# Shaping a minibinder against a dihydroxybiphenyl dioxygenase domain-containing protein

The target is a dihydroxybiphenyl dioxygenase domain-containing protein from the Microgenomates group. The sequence used here may represent a single domain of it.

Target sequence: MKSDDYSSFLDSWFSNIEKSGIDISGFPLDHLGYSVGSSEEYEETKKEFFKKKDKLASEIIFSGRRVAVIQLLKPLEYRDYHISAIELLEPKKGEKTFTGFEHAEFIISEPFEDMVKKYPKLPWDTNNINKPDFPRLKLVFDNEMELKFRHTPILKS

The binder is a 63-residue minibinder with two helices.

Starting binder sequence: QKKFSEEDEEELMENAIEQLRSKYQQIIDYLEKNGGGDVDPEELMQMIQQLFSFIRFVLEFFQ

Modelled complex:
């Protein structure tokens, strides 16, 4: 993972948010999601994080593929945001995906339903707001970048 | 402009040991909290799987 890649991704991602009209004041940016194109690339990417002394905080099987949570030794800096975690996503079986950042996720304290009511014209994806394991609210932008909201940090304290 | 030195390799090994210790401690903490018979076998298995997965990763990395 290259440091310049996250800055460029976030420039576009925040431009999408600005166009959406969502007020993100005060929301911490919890983590970035990074997809890779193969299981082999997933392993190589884990090795690159390990060489930088980043912590493999967890790795689980989710939706038939591996997902690793990397705790960064040195948080990513973007504007006033400090981002301490990368979610590394192995592609699902039979899926071809690009290599790069795909989403970012804010922490919010208000119910997901209140966000939907506040911005009712946005094309929210509410399929996962009641999931017992990983409840989240999602918005997929036209360029397939994803905005996500969660209630709890991805890194355990 | 240096590549990995023996000092860097020692630091990576120390970091790996600390990460192993942390994962082991999570299992111990879970067992102490639930040692009165409330252990969820699936949850314990997941913690053990994460520990072994990390061990395998470390062994392959330092080959």
């Amino acid at each position: 993972m290259k440091s310049d890649d996250y800055s460029s991704f976030l420039d576009s991602w925040f431009s999408n948010i600005e166009k959406s009209g969502i007020d993100i004041s005060g929301f911490p940016l919890d983590h970035l999601g990074y997809s890779v194109g193969s299981s082999e690339e997933y392993e190589e990417t884990k090795k690159e994080f390990f060489k930088k002394k980043d912590k493999l905080a967890s790795e689980i099987i989710f939706s038939g593929r591996r997902v690793a949570v990397i705790q960064l030794l040195k948080p990513l800096e973007y504007r006033d945001y400090h981002i301490s975690a990368i979610e590394l996503l192995e592609p699902k079986k039979g899926e071809k995906t690009f290599t790069g950042f795909e989403h970012a996720e804010f922490i919010i304290s208000e119910p997901f339903e209140d966000m939907v009511k506040k911005y009712p014209k946005l094309p929210w994806d509410t399929n996962n707001i009641n999931k017992p394991d990983f409840p989240r609210l999602k918005l997929v932008f036209d360029n397939e970048m994803e905005l996500k909201f969660r209630h709890t940090p991805i890194l355990k304290s | 402009q240096k590549k990995f030195s023996e000092e860097d390799e020692e630091e990576l090994m120390e970091n790996a040991i600390e990460q192993l210790r942390s994962k082991y401690q999570q299992i111990i903490d879970y067992l102490e909290k639930n040692g009165g018979g409330d252990v969820d076998p699936e949850e314990l298995m997941q913690m053990i799987q994460q520990l072994f997965s990390f061990i395998r990763f470390v062994l392959e990395f330092f080959q």

The site on the target centres on a helix bearing Lys46, Lys47, Phe50 and Lys51, a loop containing Lys53 and Asp54, and a strand running from Lys55 to Ile60. All structures and outcomes here are computed predictions about the interface, and none has been tested by experiment.

In the starting design, the binder's first helix lies against target Phe50, the loop and the beginning of the strand. Its second helix spans the target helix and strand. Each variant is compared with the parent, meaning the best design up to that point, and every change is made in the binder.

## The surface around target Phe50

The first variant carries L12Q, in the first helix, and is expected to reduce affinity sharply. In the parent, binder Leu12 rests against target Phe50, Lys51 and Lys53. With glutamine, the model cannot place the binder reliably. A phenylalanine ring and the hydrocarbon stems of lysines make a largely nonpolar surface, which probably offers little compensation for stripping water from an amide.

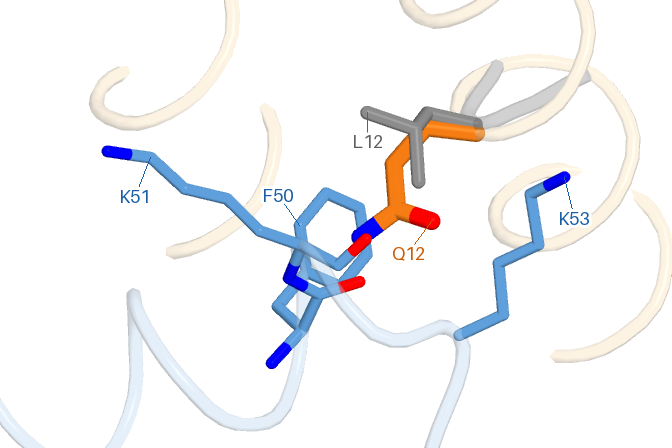
L12Q is laid onto the parent's pose, with the old side chain in gray, the new one in orange and target Phe50, Lys51 and Lys53 in blue. These views use one predicted model apiece and draw its polar contacts as dashes; the discussion ignores those that don't recur across predictions.

Combining F4K, L12Y, Q19Y and F54I makes the design much less likely to bind, by the model. In the parent, binder Phe4 touches target Lys51, binder Gln19 hydrogen-bonds to the backbone of target Leu56, and binder Phe54 lies against that same leucine. The variant has no dependable docked position. It brings positive charge toward a lysine, enlarges binder residue 12, removes an amide and trades a ring for a branched chain, so the loss cannot be assigned to any one change.

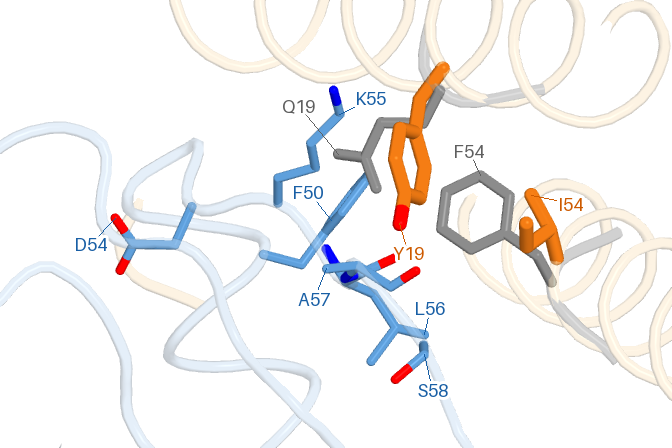
Q19Y and F54I are laid onto the parent's pose beside target Phe50 and the stretch from Asp54 to Ser58.

F61V, near the end of the second helix, is expected to hurt. Binder Phe61 covers target Lys47, Phe50 and Lys51, whereas valine keeps Lys47 and Phe50 but no longer reaches Lys51. Binder Glu60 also ends up near the like-charged target Glu43. Reduced coverage of the target helix is a plausible cause, perhaps compounded by that repulsion.

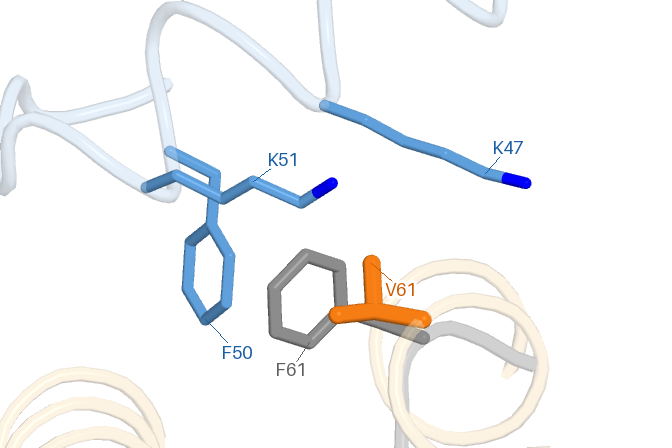
F61V is shown with target Lys47, Phe50 and Lys51.

A variant with E11S, S22T, F61M and F62Y is expected to reduce affinity greatly. The parent's Glu11 forms a salt bridge with target Lys53, its Ser22 grazes target Lys55, and its Phe61 and Phe62 both meet target Phe50. No trustworthy complex emerges for the variant. Losing the charge pair and altering the aromatic cover could each contribute, but this comparison does not separate them.

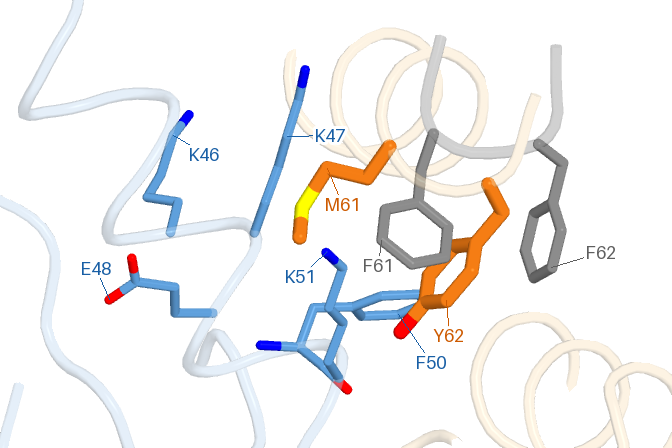
F61M and F62Y are laid onto the parent's pose near target Lys47, Phe50 and Lys51.

## The target strand and the binder's first helix

Together, A16W, Q19E, Q50H and S53R are expected to hurt badly. In the parent, the small binder Ala16 sits against target Phe50, where tryptophan may not fit. Binder Gln19 bonds to the strand backbone, binder Gln50 lies along target Ser58 and Glu59, and binder Ser53 hydrogen-bonds to that glutamate. The variant's placement is too uncertain to show new contacts, so crowding and disrupted hydrogen bonding remain only possibilities.

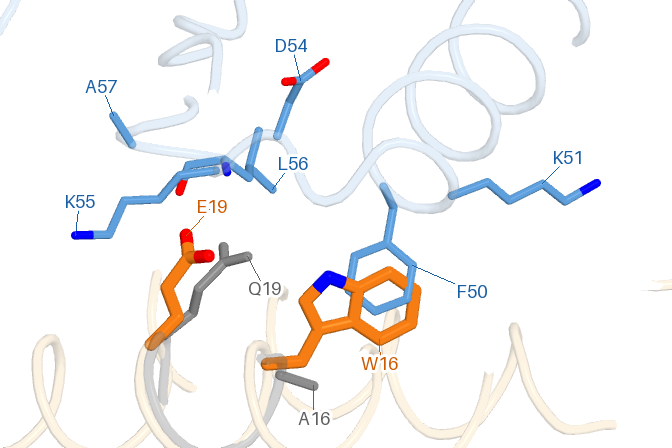
Q19E and A16W are laid onto the parent's pose near target Phe50, Lys55 and Leu56.

With E11Y, L12Y, N15M and F57Y, the model finds binding less likely. The binder docks differently. Its residues 11, 12 and 15 leave the region of target Phe50 and Lys53: binder Tyr11 hydrogen-bonds to target Glu59, binder Tyr12 touches target Glu59 and bonds to target Arg66, and binder Met15 meets target Glu59 and Ile60. Binder residue 57 moves from the target helix to target Ser63 and Gly64. These new contacts apparently do not make up for the original ones.

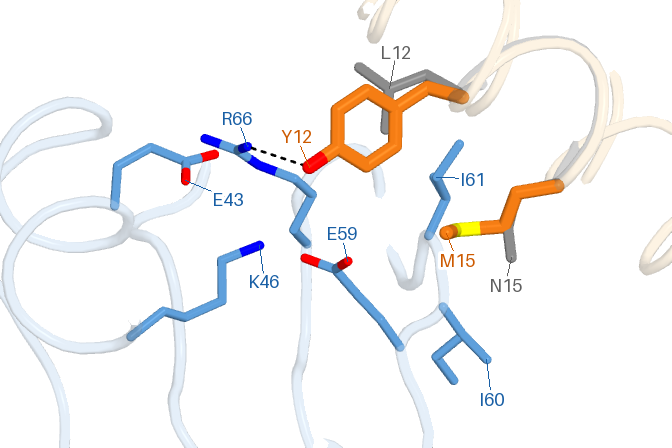
L12Y and N15M are shown with the parent laid onto the new pose, near target Glu59, Ile60 and Arg66.

N34H, at the far end of the first helix, is expected to enhance affinity. Neither asparagine nor histidine makes a lasting contact with the target, and the hydrogen bond from binder Ser53 to target Glu59 disappears. The contacts do not explain the gain. N34H is carried forward in the new parent.

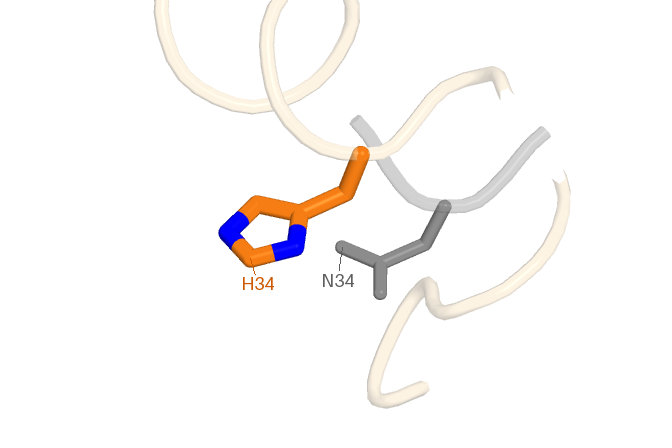
N34H is shown with no target residue close enough to draw.

## The second helix and the lysine-rich rim

F54I, now made alone, is expected to reduce affinity severely. The parent's Phe54 lies against target Leu56, and with isoleucine the model finds no convincing way to dock the binder. Both side chains are hydrophobic, so the result suggests that the reach and flat face of the ring matter here.

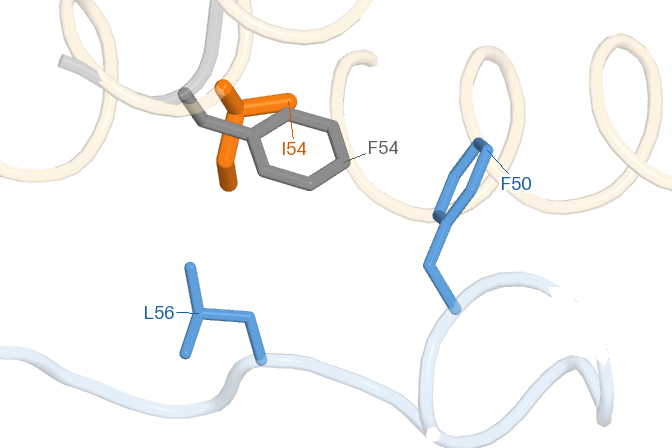
F54I is laid onto the parent's pose beside target Phe50 and Leu56.

The E11I variant is far less likely to bind, by the model. The salt bridge from binder Glu11 to target Lys53 gives way to a glancing touch. Around target Phe50, binder Asn15 and Phe54 gain contacts while binder Phe62 loses its own. Those gains do not rescue the variant, which suggests that a negative partner for target Lys53 is worth more than a nonpolar one.

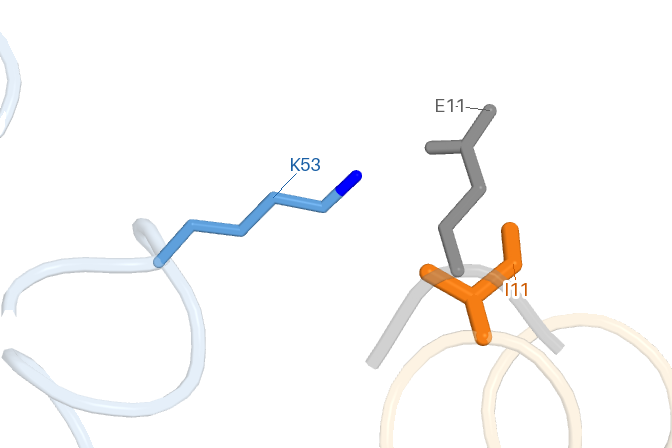
E11I is shown with target Lys53.

F57L, in the second helix, is expected to hurt greatly. Binder Phe57 lies across target Lys46, Lys47 and Phe50, and the leucine variant cannot be positioned with confidence. A broad ring can cover lysine stems while meeting another aromatic ring, and leucine is probably too small to do the same.

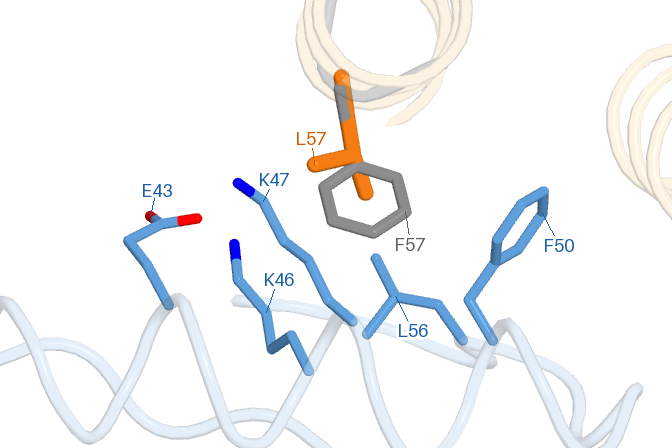
F57L is laid onto the parent's pose among target Lys46, Lys47, Phe50 and Leu56.

Shortening a second-helix side chain with Q50N is expected to help. Like glutamine in the current parent, binder Asn50 touches target Ser58 and hydrogen-bonds to the backbone of target Glu59. The differences appear nearby: binder Gln46 meets target Ile60, binder Ser53 regains its bond to target Glu59, and binder Phe57 reaches target Leu56. Keeping the amide on a shorter stem may let the helix settle closer to the strand. Q50N joins N34H in the parent.

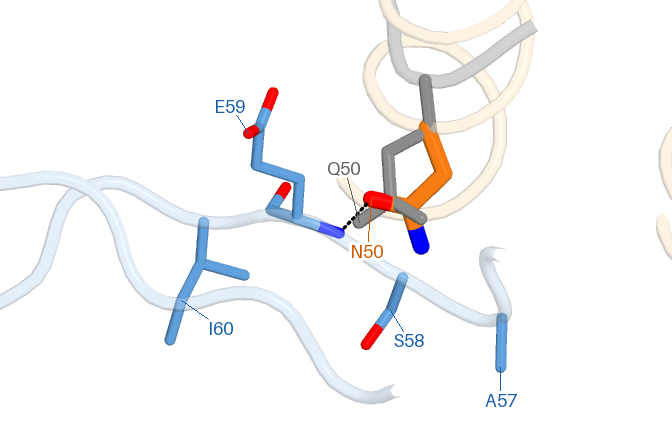
Q50N is shown with target Ala57, Ser58, Glu59 and Ile60.

K3D, in the binder's opening loop, leaves predicted affinity about the same. Binder Lys3 has no persistent partner, while aspartate forms a salt bridge with target Lys51. A charge pair on a loop may gain little once competition from water and lost mobility are counted. The parent keeps Lys3.

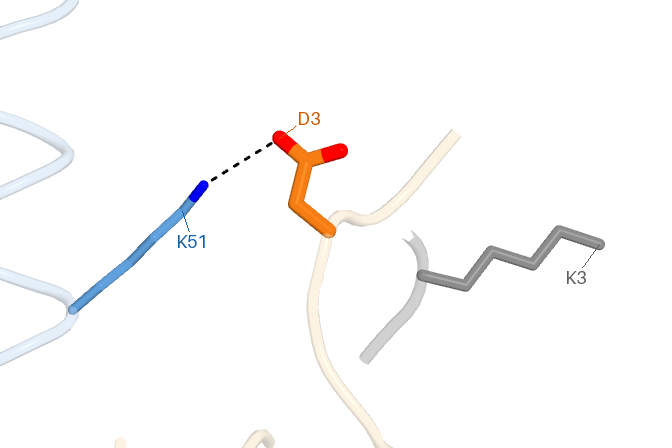
K3D is shown with target Lys51.

## The target loop, the strand and their neighbours

The combination of D8E, S22D, K23H and E60D is expected to enhance affinity. Binder residue 22 exchanges a hydrogen bond to target Lys55 for a salt bridge, and binder Asp60 pairs with target Lys47, where glutamate had no regular contact. Binder His23 keeps the bond to the backbone of target Leu56 and rests against target Ala57 instead of bonding to it. Binder residue 8 remains without a stable partner.

Elsewhere, binder Asn15 and Gln19 gain contacts with target Phe50, while binder Phe62 leaves that ring and binder Gln46 leaves target Ile60. Better charge matching to the lysines is a reasonable explanation, although no single change can be credited. All four are carried forward.

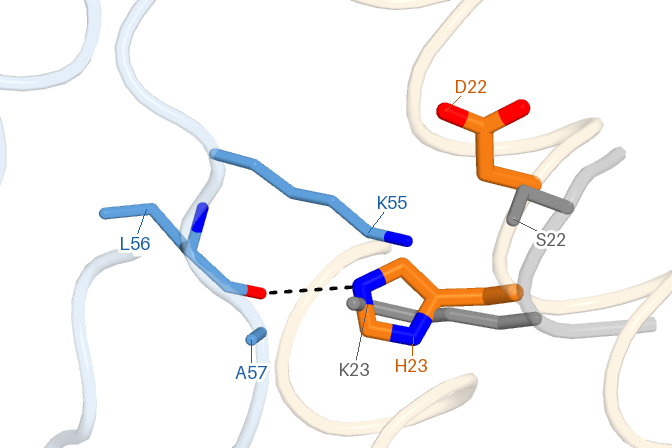
K23H and S22D are shown with target Lys55, Leu56 and Ala57.

On this parent, F54I is expected to hurt substantially. This time the variant does dock, and binder Ile54 touches target Phe50 and Leu56 just as phenylalanine does. However, the neighbouring binder Phe57 loses touch with target Leu56. Touching the same residues does not guarantee an equal fit, and isoleucine probably fills this space less well.

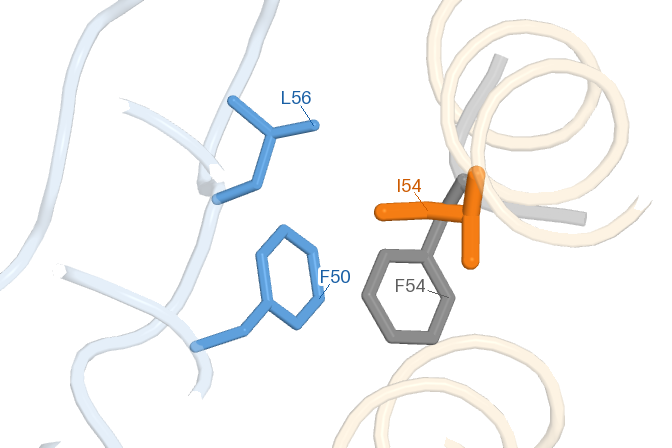
F54I is shown with target Phe50 and Leu56.

N15V, in the first helix, is expected to make little difference. Valine preserves the contacts of binder Asn15 with target Phe50 and Lys53 but gives up its hydrogen bond to the Phe50 backbone. Either that bond contributes little or the added nonpolar surface offsets its loss. Asn15 stays in the parent.

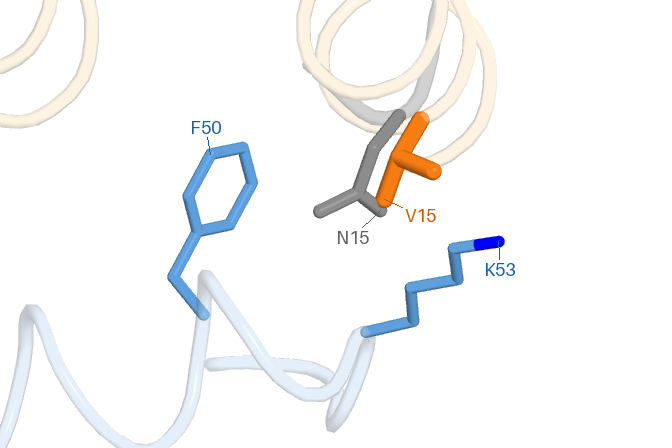
N15V is shown with target Phe50 and Lys53.

One helical turn along, Q19M makes binding much less likely, by the model. Binder Gln19 hydrogen-bonds to the backbone of target Asp54 and Leu56. Methionine still touches target Phe50 and Lys55, and adds Lys53, but cannot replace those bonds. Binder Asn15 also loses its hold on target Phe50, and binder Asn50 its bond to target Glu59. New contacts from binder His23 and Phe62 do not compensate, which suggests that the glutamine amide helps align the wider interface.

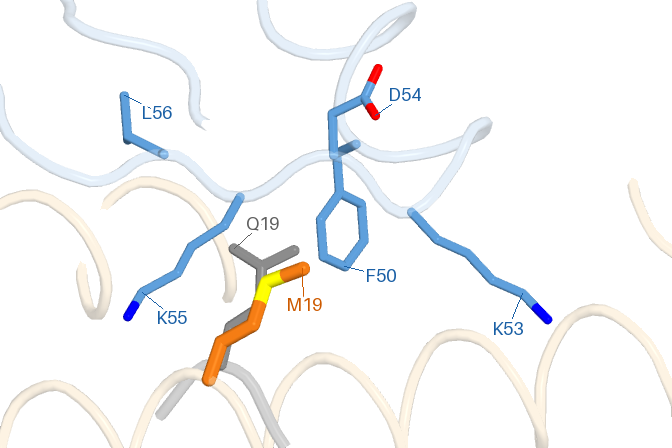
Q19M is shown with target Phe50 and the stretch from Lys53 to Leu56.

## The aromatic face and its periphery

A variant carrying N15D, F54D, F57Y and F61Y is expected to reduce affinity steeply. In the parent, all four positions touch target Phe50, and the variant yields no credible placement. Aspartate at binder position 54 would put a charge against the nonpolar target Phe50 and Leu56. That is a likely problem, but the other aspartate and the tyrosine hydroxyls may also contribute.

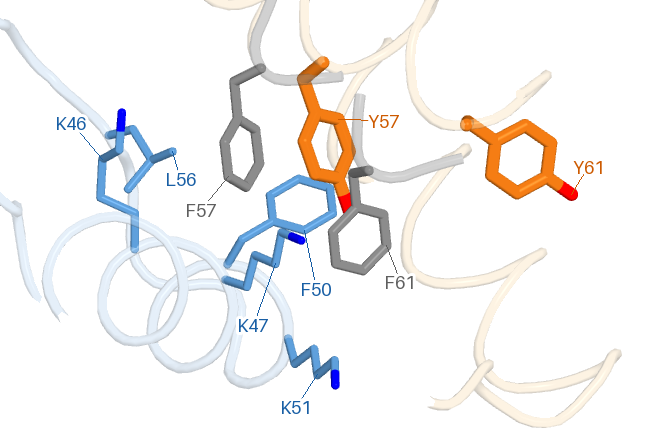
F57Y and F61Y are laid onto the parent's pose beside target Lys46, Lys47, Phe50, Lys51 and Leu56.

With Q1S, at the amino terminus, the design is about as likely to bind as its parent, by the model. Neither side chain engages the target consistently, which fits a neutral result. The change is not kept.

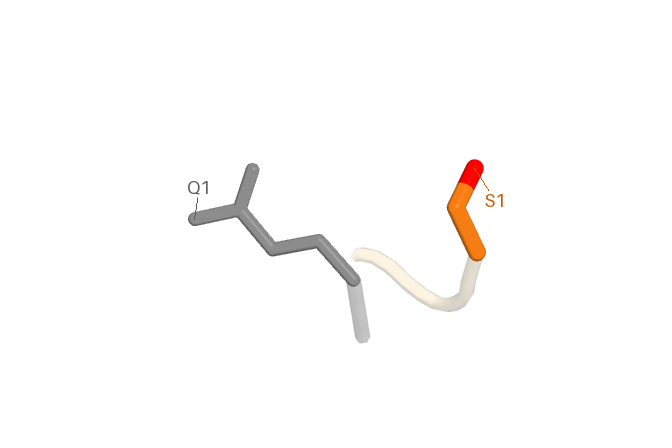
Q1S is shown with no target residue near enough to draw.

Taken together, N15V, D22W, S53K and F54I are expected to hurt severely. They remove the side chains that bond to the backbone of target Phe50, pair with target Lys55 and hydrogen-bond to target Glu59, along with a ring beside target Leu56. The model cannot settle on a complex. N15V alone is neutral and F54I alone is very damaging, so the latter could suffice, while the effects of D22W and S53K remain unresolved.

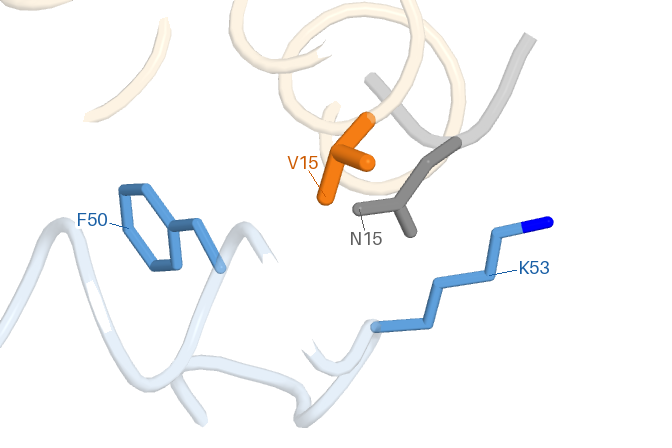
N15V is laid onto the parent's pose beside target Phe50 and Lys53.

## The interface as a whole

The best design carries D8E, S22D, K23H, N34H, Q50N and E60D. By the model, it is far more likely to bind than the starting design, and its interface is predicted with confidence.

Final binder sequence: QKKFSEEEEEELMENAIEQLRDHYQQIIDYLEKHGGGDVDPEELMQMIQNLFSFIRFVLDFFQ

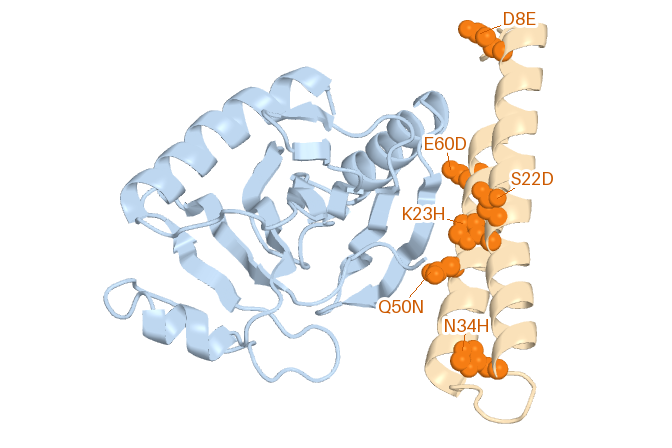
The final complex is shown with the target in pale blue, the binder in pale orange and the side chains that differ from the start as orange spheres.

The predictions favor a closely fitted nonpolar centre over target Phe50, Leu56 and the neighbouring lysine stems. Binder Leu12, Phe54, Phe57 and Phe61 supply it, and each is supported by a single-change variant. The small binder Ala16 sits alongside them, though it is changed only in combination.

Along the target loop and strand, the predictions favor side chains that hydrogen-bond to backbone, especially glutamine at binder position 19 and the shorter asparagine at position 50. Binder His23 and Ser53 extend this polar seam. At the rim, acidic groups suit the target's lysines. The evidence is clearest for binder Glu11 with target Lys53. Binder Asp22 and Asp60, facing target Lys55 and Lys47, are supported only as part of a group, and the final salt bridge between binder Glu43 and target Lys156 is untested.

The changes to avoid, by the model, are replacing the central phenylalanines with smaller aliphatic side chains, putting a polar amide at binder position 12, and exchanging binder Glu11 or Gln19 for a nonpolar residue.